Design review of a nanobody against ribonuclease P protein

The target is the ribonuclease P protein component from Clostridium acetobutylicum.

Target sequence: MKENRIRKNAEFRRVYRKGKSFSNRLLVLYVYKNYILKDINRIGISVSKKVGKSVVRSRVKRLIGESYRLNSSNLKKGHDFVIIARTACNGKRYSDIEDSIKNLFNKAGLVIYDEKNIT

Starting nanobody, numbered sequentially along the chain: QVQLVETGGGLVQPGGSLRLSCTASGFIDDALKYTWYRQAPGKQRELVAVIIPVFGDINYTDSVRGRFTISRDNTKNMVYLQMNSLKPEDTAVYYCNVNSSDSWGQGTQVTVSS

The predicted pose of the binder on its target:
Amino acid sequence: MKENRIRKNAEFRRVYRKGKSFSNRLLVLYVYKNYILKDINRIGISVSKKVGKSVVRSRVKRLIGESYRLNSSNLKKGHDFVIIARTACNGKRYSDIEDSIKNLFNKAGLVIYDEKNIT
Amino acid sequence: QVQLVETGGGLVQPGGSLRLSCTASGFIDDALKYTWYRQAPGKQRELVAVIIPVFGDINYTDSVRGRFTISRDNTKNMVYLQMNSLKPEDTAVYYCNVNSSDSWGQGTQVTVSS
């Protein structure tokens, strides 16, 4: 899980240009199917400068990353994600971010309800 | 949710120009994806242009690149499509969309006829 970050600008661009998008009040999610890396998911996280100052943006990015890490084991594999924090994320608690992420993955149809894929 | 109204369509001769406007209501910001689509009679709705303001990213389908320009007015919550050098194959109903919403406007008809 920890090694599955998107960091290169070209990879972010591929995801948000070609991927499907989903949004709620706090976050935007882009989903792009990766036909090469079929057994993993990767995630890129962006926090708009309009969310706040550097310390606020760093906190928001950390909350998104942690919520994804703790809530990604039951997602369909083989996708690249980009998550963008909207301005409403400023001052939100972990539970608010977690609810938002779960809502987006559910909207995207990516949640697996069968526990057999965990092992 | 965001409601959308498209305006600015009309009848124009080949080589002419039109400027389409999309007025969005509701809560929108720089993190959302703004898209123009078009649908010609008997054809599937196709992507024309997209802007994603937070990344400063703009892209076009190949058939309109260099002729159409998408832009956004942050002060008015408006998205525009400037269409130059229009061709008969650009004839379609044009729709704008925010972030792949299932909520579509009625669209605006563009007809390019000699």

All structures and binding outcomes here are predictions drawn from a modeled interface, not measurements.

The first mutant, Asp29Tyr, replaces a CDR1 aspartate that forms a salt bridge with target Arg86. Predicted affinity decreases sharply, and the nanobody can no longer be placed reliably. The likely reason is that a bulky, neutral ring cannot stand in for the charge pair.

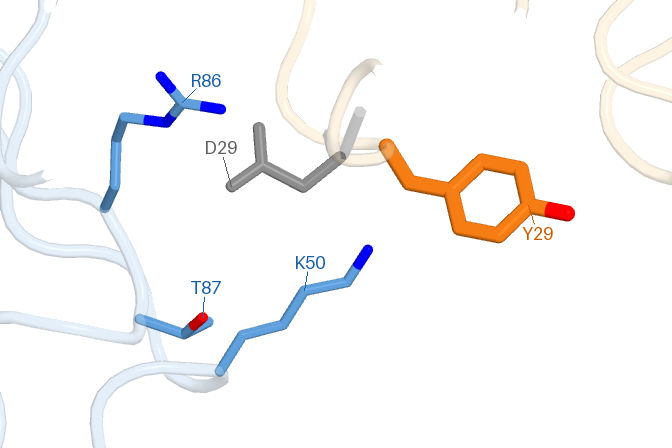
Asp29Tyr near target Lys50, Arg86 and Thr87, with the old side chain gray, the new one orange and target residues blue. Each close-up shows one of several predicted models, with close polar atoms joined by dashes; a bond that most other predictions lack is treated as absent in the text.

Ile28Leu/Asp29Pro/Val54Ile/Asp57Tyr spans CDR1 and CDR2. Binder Ile28 has no stable partner, Asp29 pairs with target Arg86, Val54 lies against target Ser48 and Ile84, and Asp57 touches target Tyr16 while pairing with Arg17. The set is expected to hurt badly, and no dependable binding mode emerges. Removing both salt bridges could explain this, though proline may also distort CDR1.

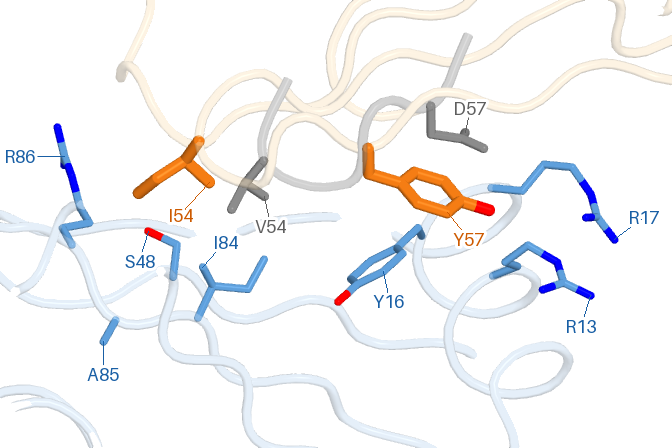
Asp57Tyr and Val54Ile near target Tyr16, Arg17, Ser48 and Ile84.

In Phe27Gly/Asp30Thr/Ile52Phe/Asn99Tyr, the outgoing residues respectively rest on target Arg86, pair with Lys50, contact Tyr16 and hydrogen-bond to Ser23. Predicted affinity decreases steeply, leaving the complex too uncertain to interpret. With contacts in all three loops altered, no single swap can be blamed.

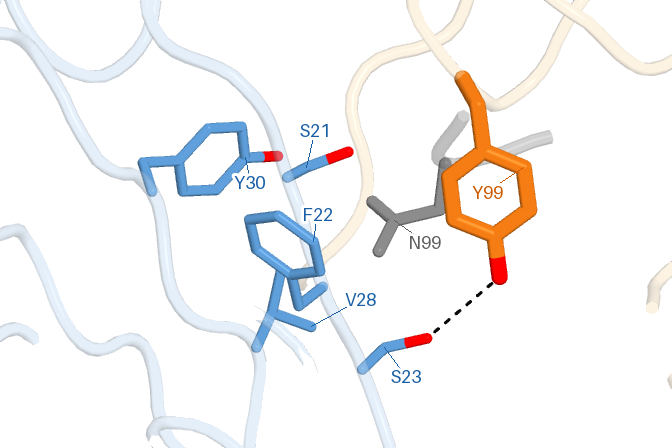
Asn99Tyr beside target Ser21, Phe22, Ser23 and Tyr30.

Lys33Arg/Asp57Leu/Asn99Arg changes a lysine lying against target Tyr30, the aspartate at target Tyr16 and Arg17, and the CDR3 asparagine bonded to target Ser23. This is expected to hurt greatly and yields no trustworthy placement. Removing an acid while adding positive charge plausibly suits this basic surface poorly.

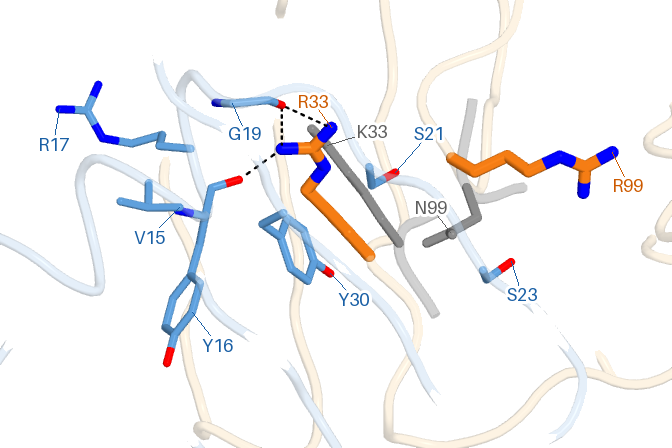
Lys33Arg and Asn99Arg near target Tyr16, Arg17, Ser23 and Tyr30.

Asp29His/Ile52Val/Ile58Val/Asn59Leu alters the partners of target Arg86 and Tyr16, along with two CDR2 residues that only graze target Arg17. A large decrease in predicted affinity follows, with no settled orientation. Every mutant that replaces binder Asp29 has fared this way, which suggests that its charge matters.

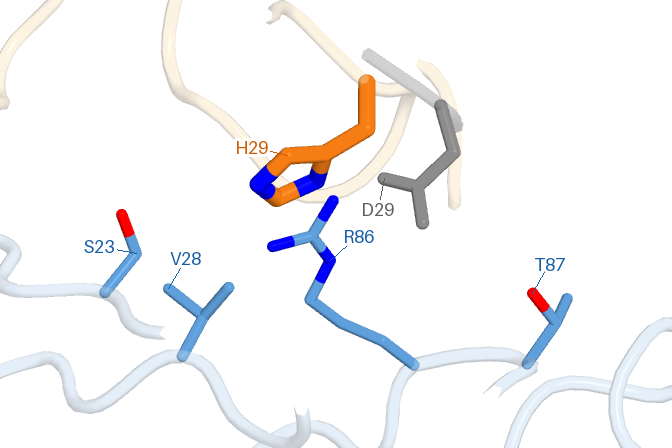
Asp29His with target Ser23, Val28, Arg86 and Thr87.

Phe27Leu/Asp30Phe/Ala31Pro/Ser100Asp replaces the CDR1 residues touching target Arg86, Lys50 and Ile84, plus a CDR3 serine that brushes target Ser21. Predicted affinity decreases, and the nanobody shifts. Its Phe30 meets target Arg86, its Asp100 hydrogen-bonds to target Ser21, and its Leu32 settles against target Ser21, Ser23 and Val28. However, binder Leu27 and Pro31 hold no lasting contact, and the bonds to target Lys50 and Ser23 disappear. These losses apparently outweigh the gains.

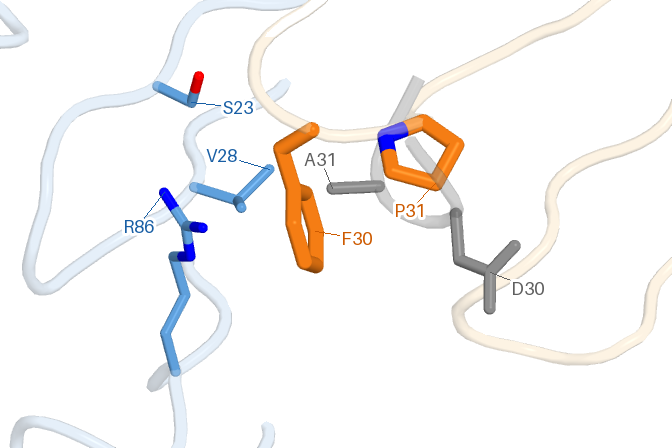
Asp30Phe and Ala31Pro near target Ser23, Val28 and Arg86, with the old binder overlaid on the new pose.

Next comes Leu32Pro/Phe55Asn/Asp57Asn. Binder Leu32 skims target Val28, Tyr30 and Arg86, Phe55 sits among target Tyr16, Ser46, Val82 and Ile84, and Asp57 pairs with target Arg17. The combination is expected to hurt. In a shifted complex, Pro32 gains contacts with target Ser21, Val28 and Tyr30, but Asn55 keeps only target Ile84 and Asn57 only target Tyr16. Binder Asp30 also leaves target Lys50 to take over Arg86 from binder Asp29. Losing the aromatic ring and charge pairs is the probable cost.

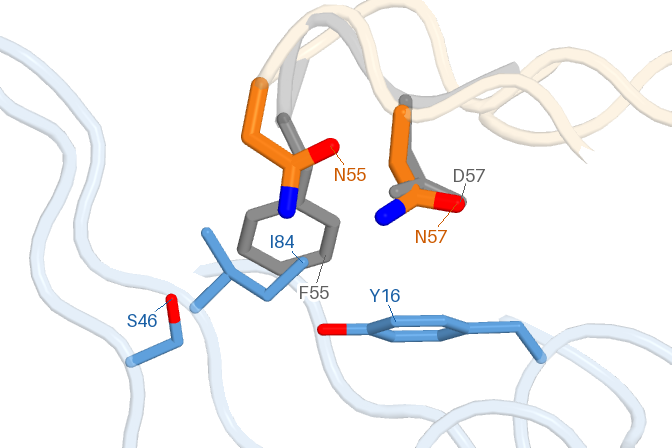
Phe55Asn and Asp57Asn near target Tyr16, Ser46 and Ile84, with the old binder overlaid on the new pose.

Leu32Glu/Ile52Trp/Phe55Ile/Asn59Lys changes two hydrophobic partners of target Tyr16 and the binder's lightly engaged Leu32 and Asn59. Predicted affinity decreases markedly, and no reliable complex forms in the model. Tryptophan may crowd target Tyr16 and lysine may repel target Arg17, but neither effect is isolated.

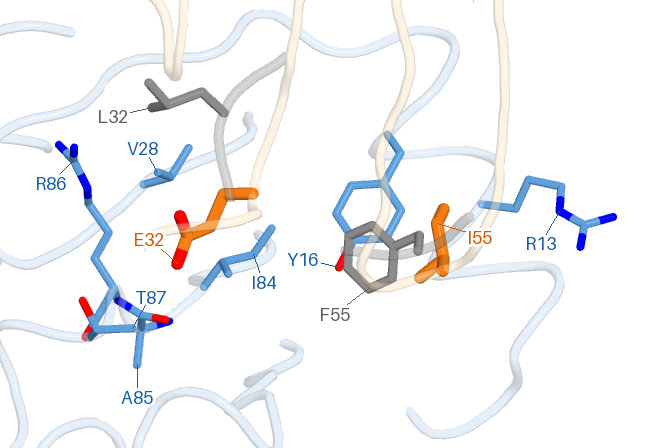
Phe55Ile and Leu32Glu near target Tyr16, Val28, Ile84 and Arg86.

Ser100Leu, still made on the starting design, replaces the serine at the edge of target Ser21. Predicted affinity increases, and this mutant becomes the current lead. The leucine itself hardly reaches target Ser21, while binder Ala31 gains a contact with target Arg86. The local contacts do not explain the improvement.

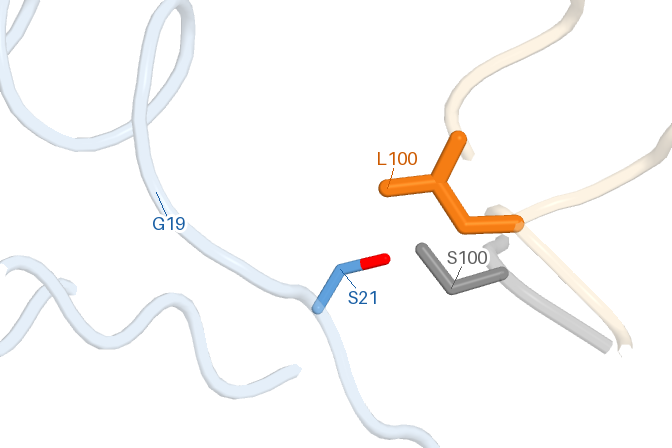
Ser100Leu beside target Gly19 and Ser21.

Leu32Phe enlarges a side chain that, in the current lead, leans on target Arg86. The swap is expected to hurt and is not kept. The ring reaches target Val28 as well as Arg86, and the neighboring binder backbone gains hydrogen bonds to target Tyr30, while binder Ala31 loses target Arg86. These mostly favorable changes leave the decrease unexplained.

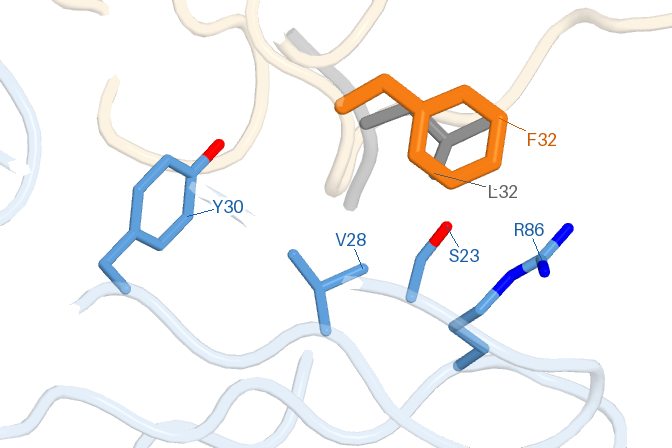
Leu32Phe among target Ser23, Val28, Tyr30 and Arg86.

Leu32Phe/Lys33Arg/Ile52Val combines that swap with two others. Binder Lys33 touches target Tyr30 and hydrogen-bonds to the backbone of target Tyr16, which binder Ile52 also contacts. Together the swaps are expected to help, and all three join Leu100 in the current lead. Arg33 hydrogen-bonds to the target backbone at Tyr16, Arg17 and Gly19 and lies against Arg17 and Tyr30. Phe32 again spans target Val28 and Arg86, while Val52 stays on target Tyr16, which gains a hydrogen bond with binder Asp57. Arginine's broad array of donors probably suits the carbonyls at this helix end, although valine may share the credit. Each of these swaps has also appeared in a poorer mutant, so context matters.

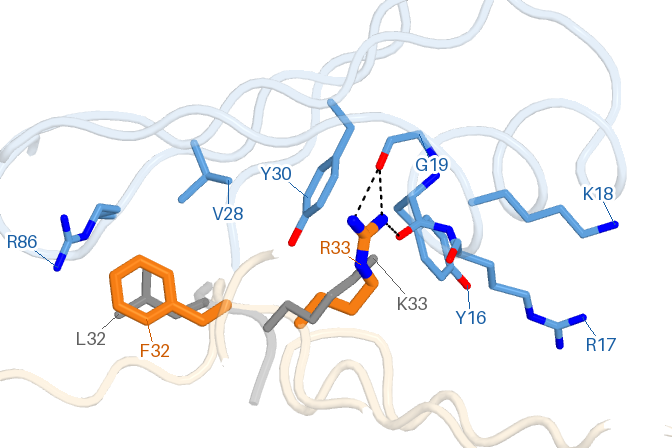
Lys33Arg and Leu32Phe with target Tyr16, Arg17, Gly19, Val28, Tyr30 and Arg86.

Phe27Ile/Asp30Asn/Phe32Trp stays within CDR1, where Phe27 now lacks a steady partner, Asp30 pairs with target Lys50, and Phe32 covers target Val28 and Arg86. Predicted affinity decreases sharply, and the binding mode becomes uncertain. The lost charge, an oversized indole or both could be responsible.

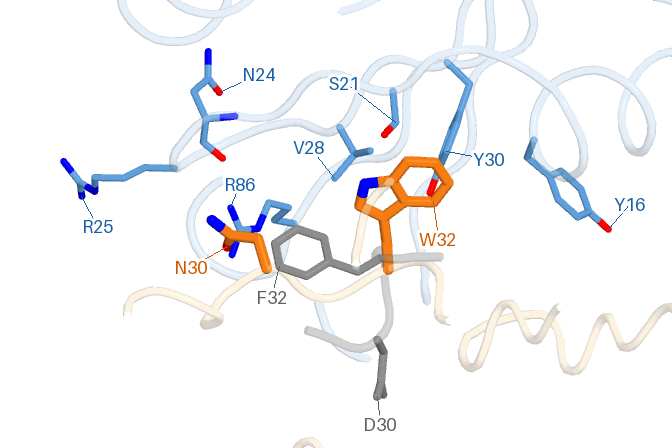
Phe32Trp and Asp30Asn near target Val28, Tyr30 and Arg86, with the mutant overlaid on the earlier design's pose.

In Ile58Thr/Asn59Glu/Asn99Met/Leu100Asp, binder Ile58 grazes target Arg17 and Asn59 rests against it. Binder Asn99 hydrogen-bonds to target Ser21, Ser23 and Tyr30, and Leu100 now touches target Lys20. Predicted affinity increases, so the current lead takes all four swaps. Glu59 adds a salt bridge to target Arg17, while Thr58 remains peripheral. Met99 keeps the backbone bond to target Ser21 and trades the other hydrogen bonds for packing against Ser21, Phe22 and Tyr30. Asp100 bonds to both the backbone and side chain of target Ser21. Better charge matching and a flexible hydrophobe against the aromatic rings are plausible contributors, though their shares are unknown.

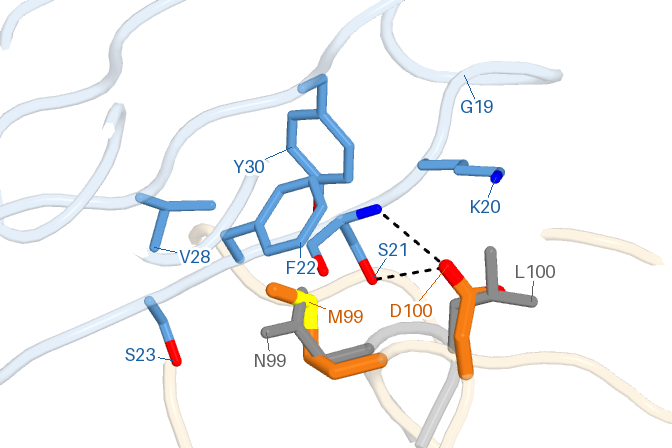
Asn99Met and Leu100Asp along target Lys20, Ser21, Phe22 and Tyr30.

Phe32Gly/Val52Ile/Thr58Ile replaces the ring on target Val28 and Arg86 and restores the original isoleucines near target Tyr16 and Arg17. It is expected to hurt severely. Gly32 only brushes target Tyr30, and binder Arg33 stops packing against target Arg17. Since Ile52 still contacts target Tyr16 and Ile58 remains marginal, the missing ring and a looser loop are the likeliest causes.

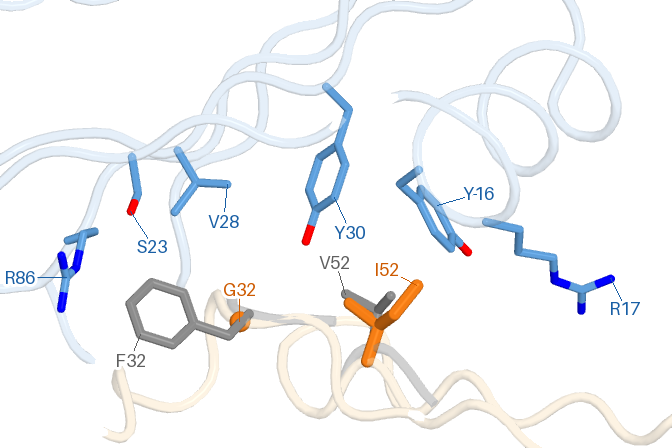
Phe32Gly and Val52Ile near target Tyr16, Arg17, Val28 and Arg86.

Phe55Ile changes only the CDR2 ring, which in the current lead sits among target Phe12, Tyr16, Ser46 and Ile84. Predicted affinity decreases. Isoleucine retains target Tyr16 and Ile84 but misses Phe12 and Ser46, suggesting that a short, branched hydrophobe cannot fill this site as the ring does.

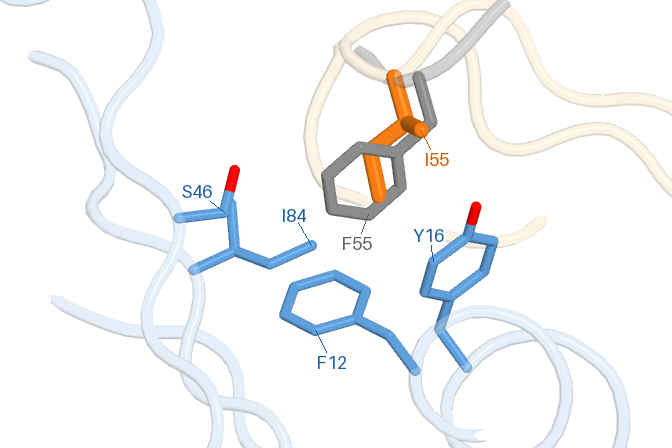
Phe55Ile among target Phe12, Tyr16, Ser46 and Ile84.

Phe32Met/Phe55Ile/Thr58Ser/Asp100Asn changes that same ring, the ring on target Val28 and Arg86, the threonine near target Arg17 and the aspartate bonded to target Ser21. The result is a large decrease in predicted affinity. Met32 and Asn100 make only glancing contacts, and Ser58 makes no stable one. Ile55 reaches target Phe12 here but still misses Ser46. The penalty exceeds that of Phe55Ile alone, probably because CDR1 packing and CDR3 hydrogen bonds are lost too.

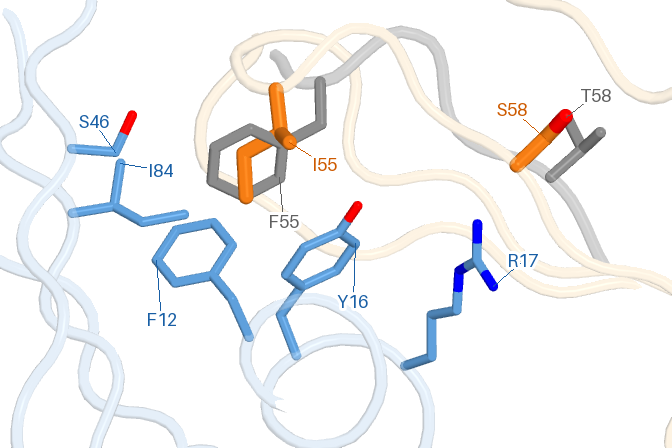
Phe55Ile and Thr58Ser near target Phe12, Tyr16, Arg17 and Ile84.

The best design overall carries Leu32Phe/Lys33Arg/Ile52Val/Ile58Thr/Asn59Glu/Asn99Met/Ser100Asp, and its predicted affinity is far above that of the start.

Final sequence: QVQLVETGGGLVQPGGSLRLSCTASGFIDDAFRYTWYRQAPGKQRELVAVIVPVFGDTEYTDSVRGRFTISRDNTKNMVYLQMNSLKPEDTAVYYCNVMDSDSWGQGTQVTVSS

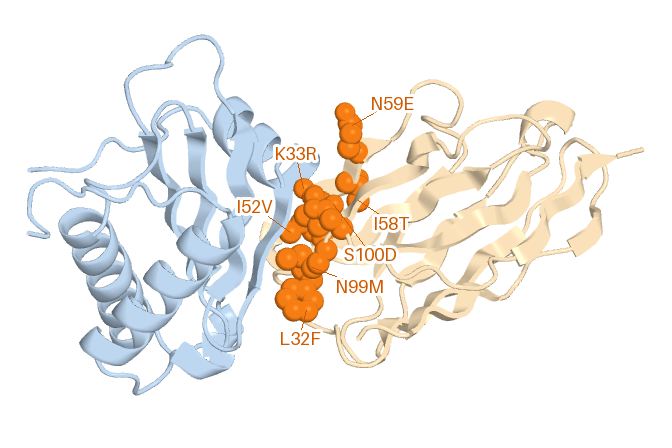
The whole final complex, with the target pale blue, the nanobody pale orange and side chains that differ from the start as orange spheres.

The predictions favor a binder that meets this target's basic residues with acids: Asp29 for target Arg86, Asp30 for target Lys50, and Asp57 and Glu59 for target Arg17. Of these, only Asp29 is supported by a single swap. They also favor aromatic packing, with Phe55 against target Phe12, Tyr16, Ser46 and Ile84, and Phe32 against target Val28 and Arg86. Phe32 is expected to hurt when introduced alone, so it belongs with Arg33, which bonds to the target backbone, and the compact Val52 on target Tyr16. In CDR3, the preferred combination is a hydrophobic Met99 against target Phe22 and Tyr30 and a hydrogen-bond acceptor, Asp100, at target Ser21.

The models disfavor mutants that neutralize the binder's interface acids, shrink either phenylalanine or put an aromatic residue at position 52. Much of that evidence comes from combined swaps, so the favored groups are best kept together until their members are tested separately.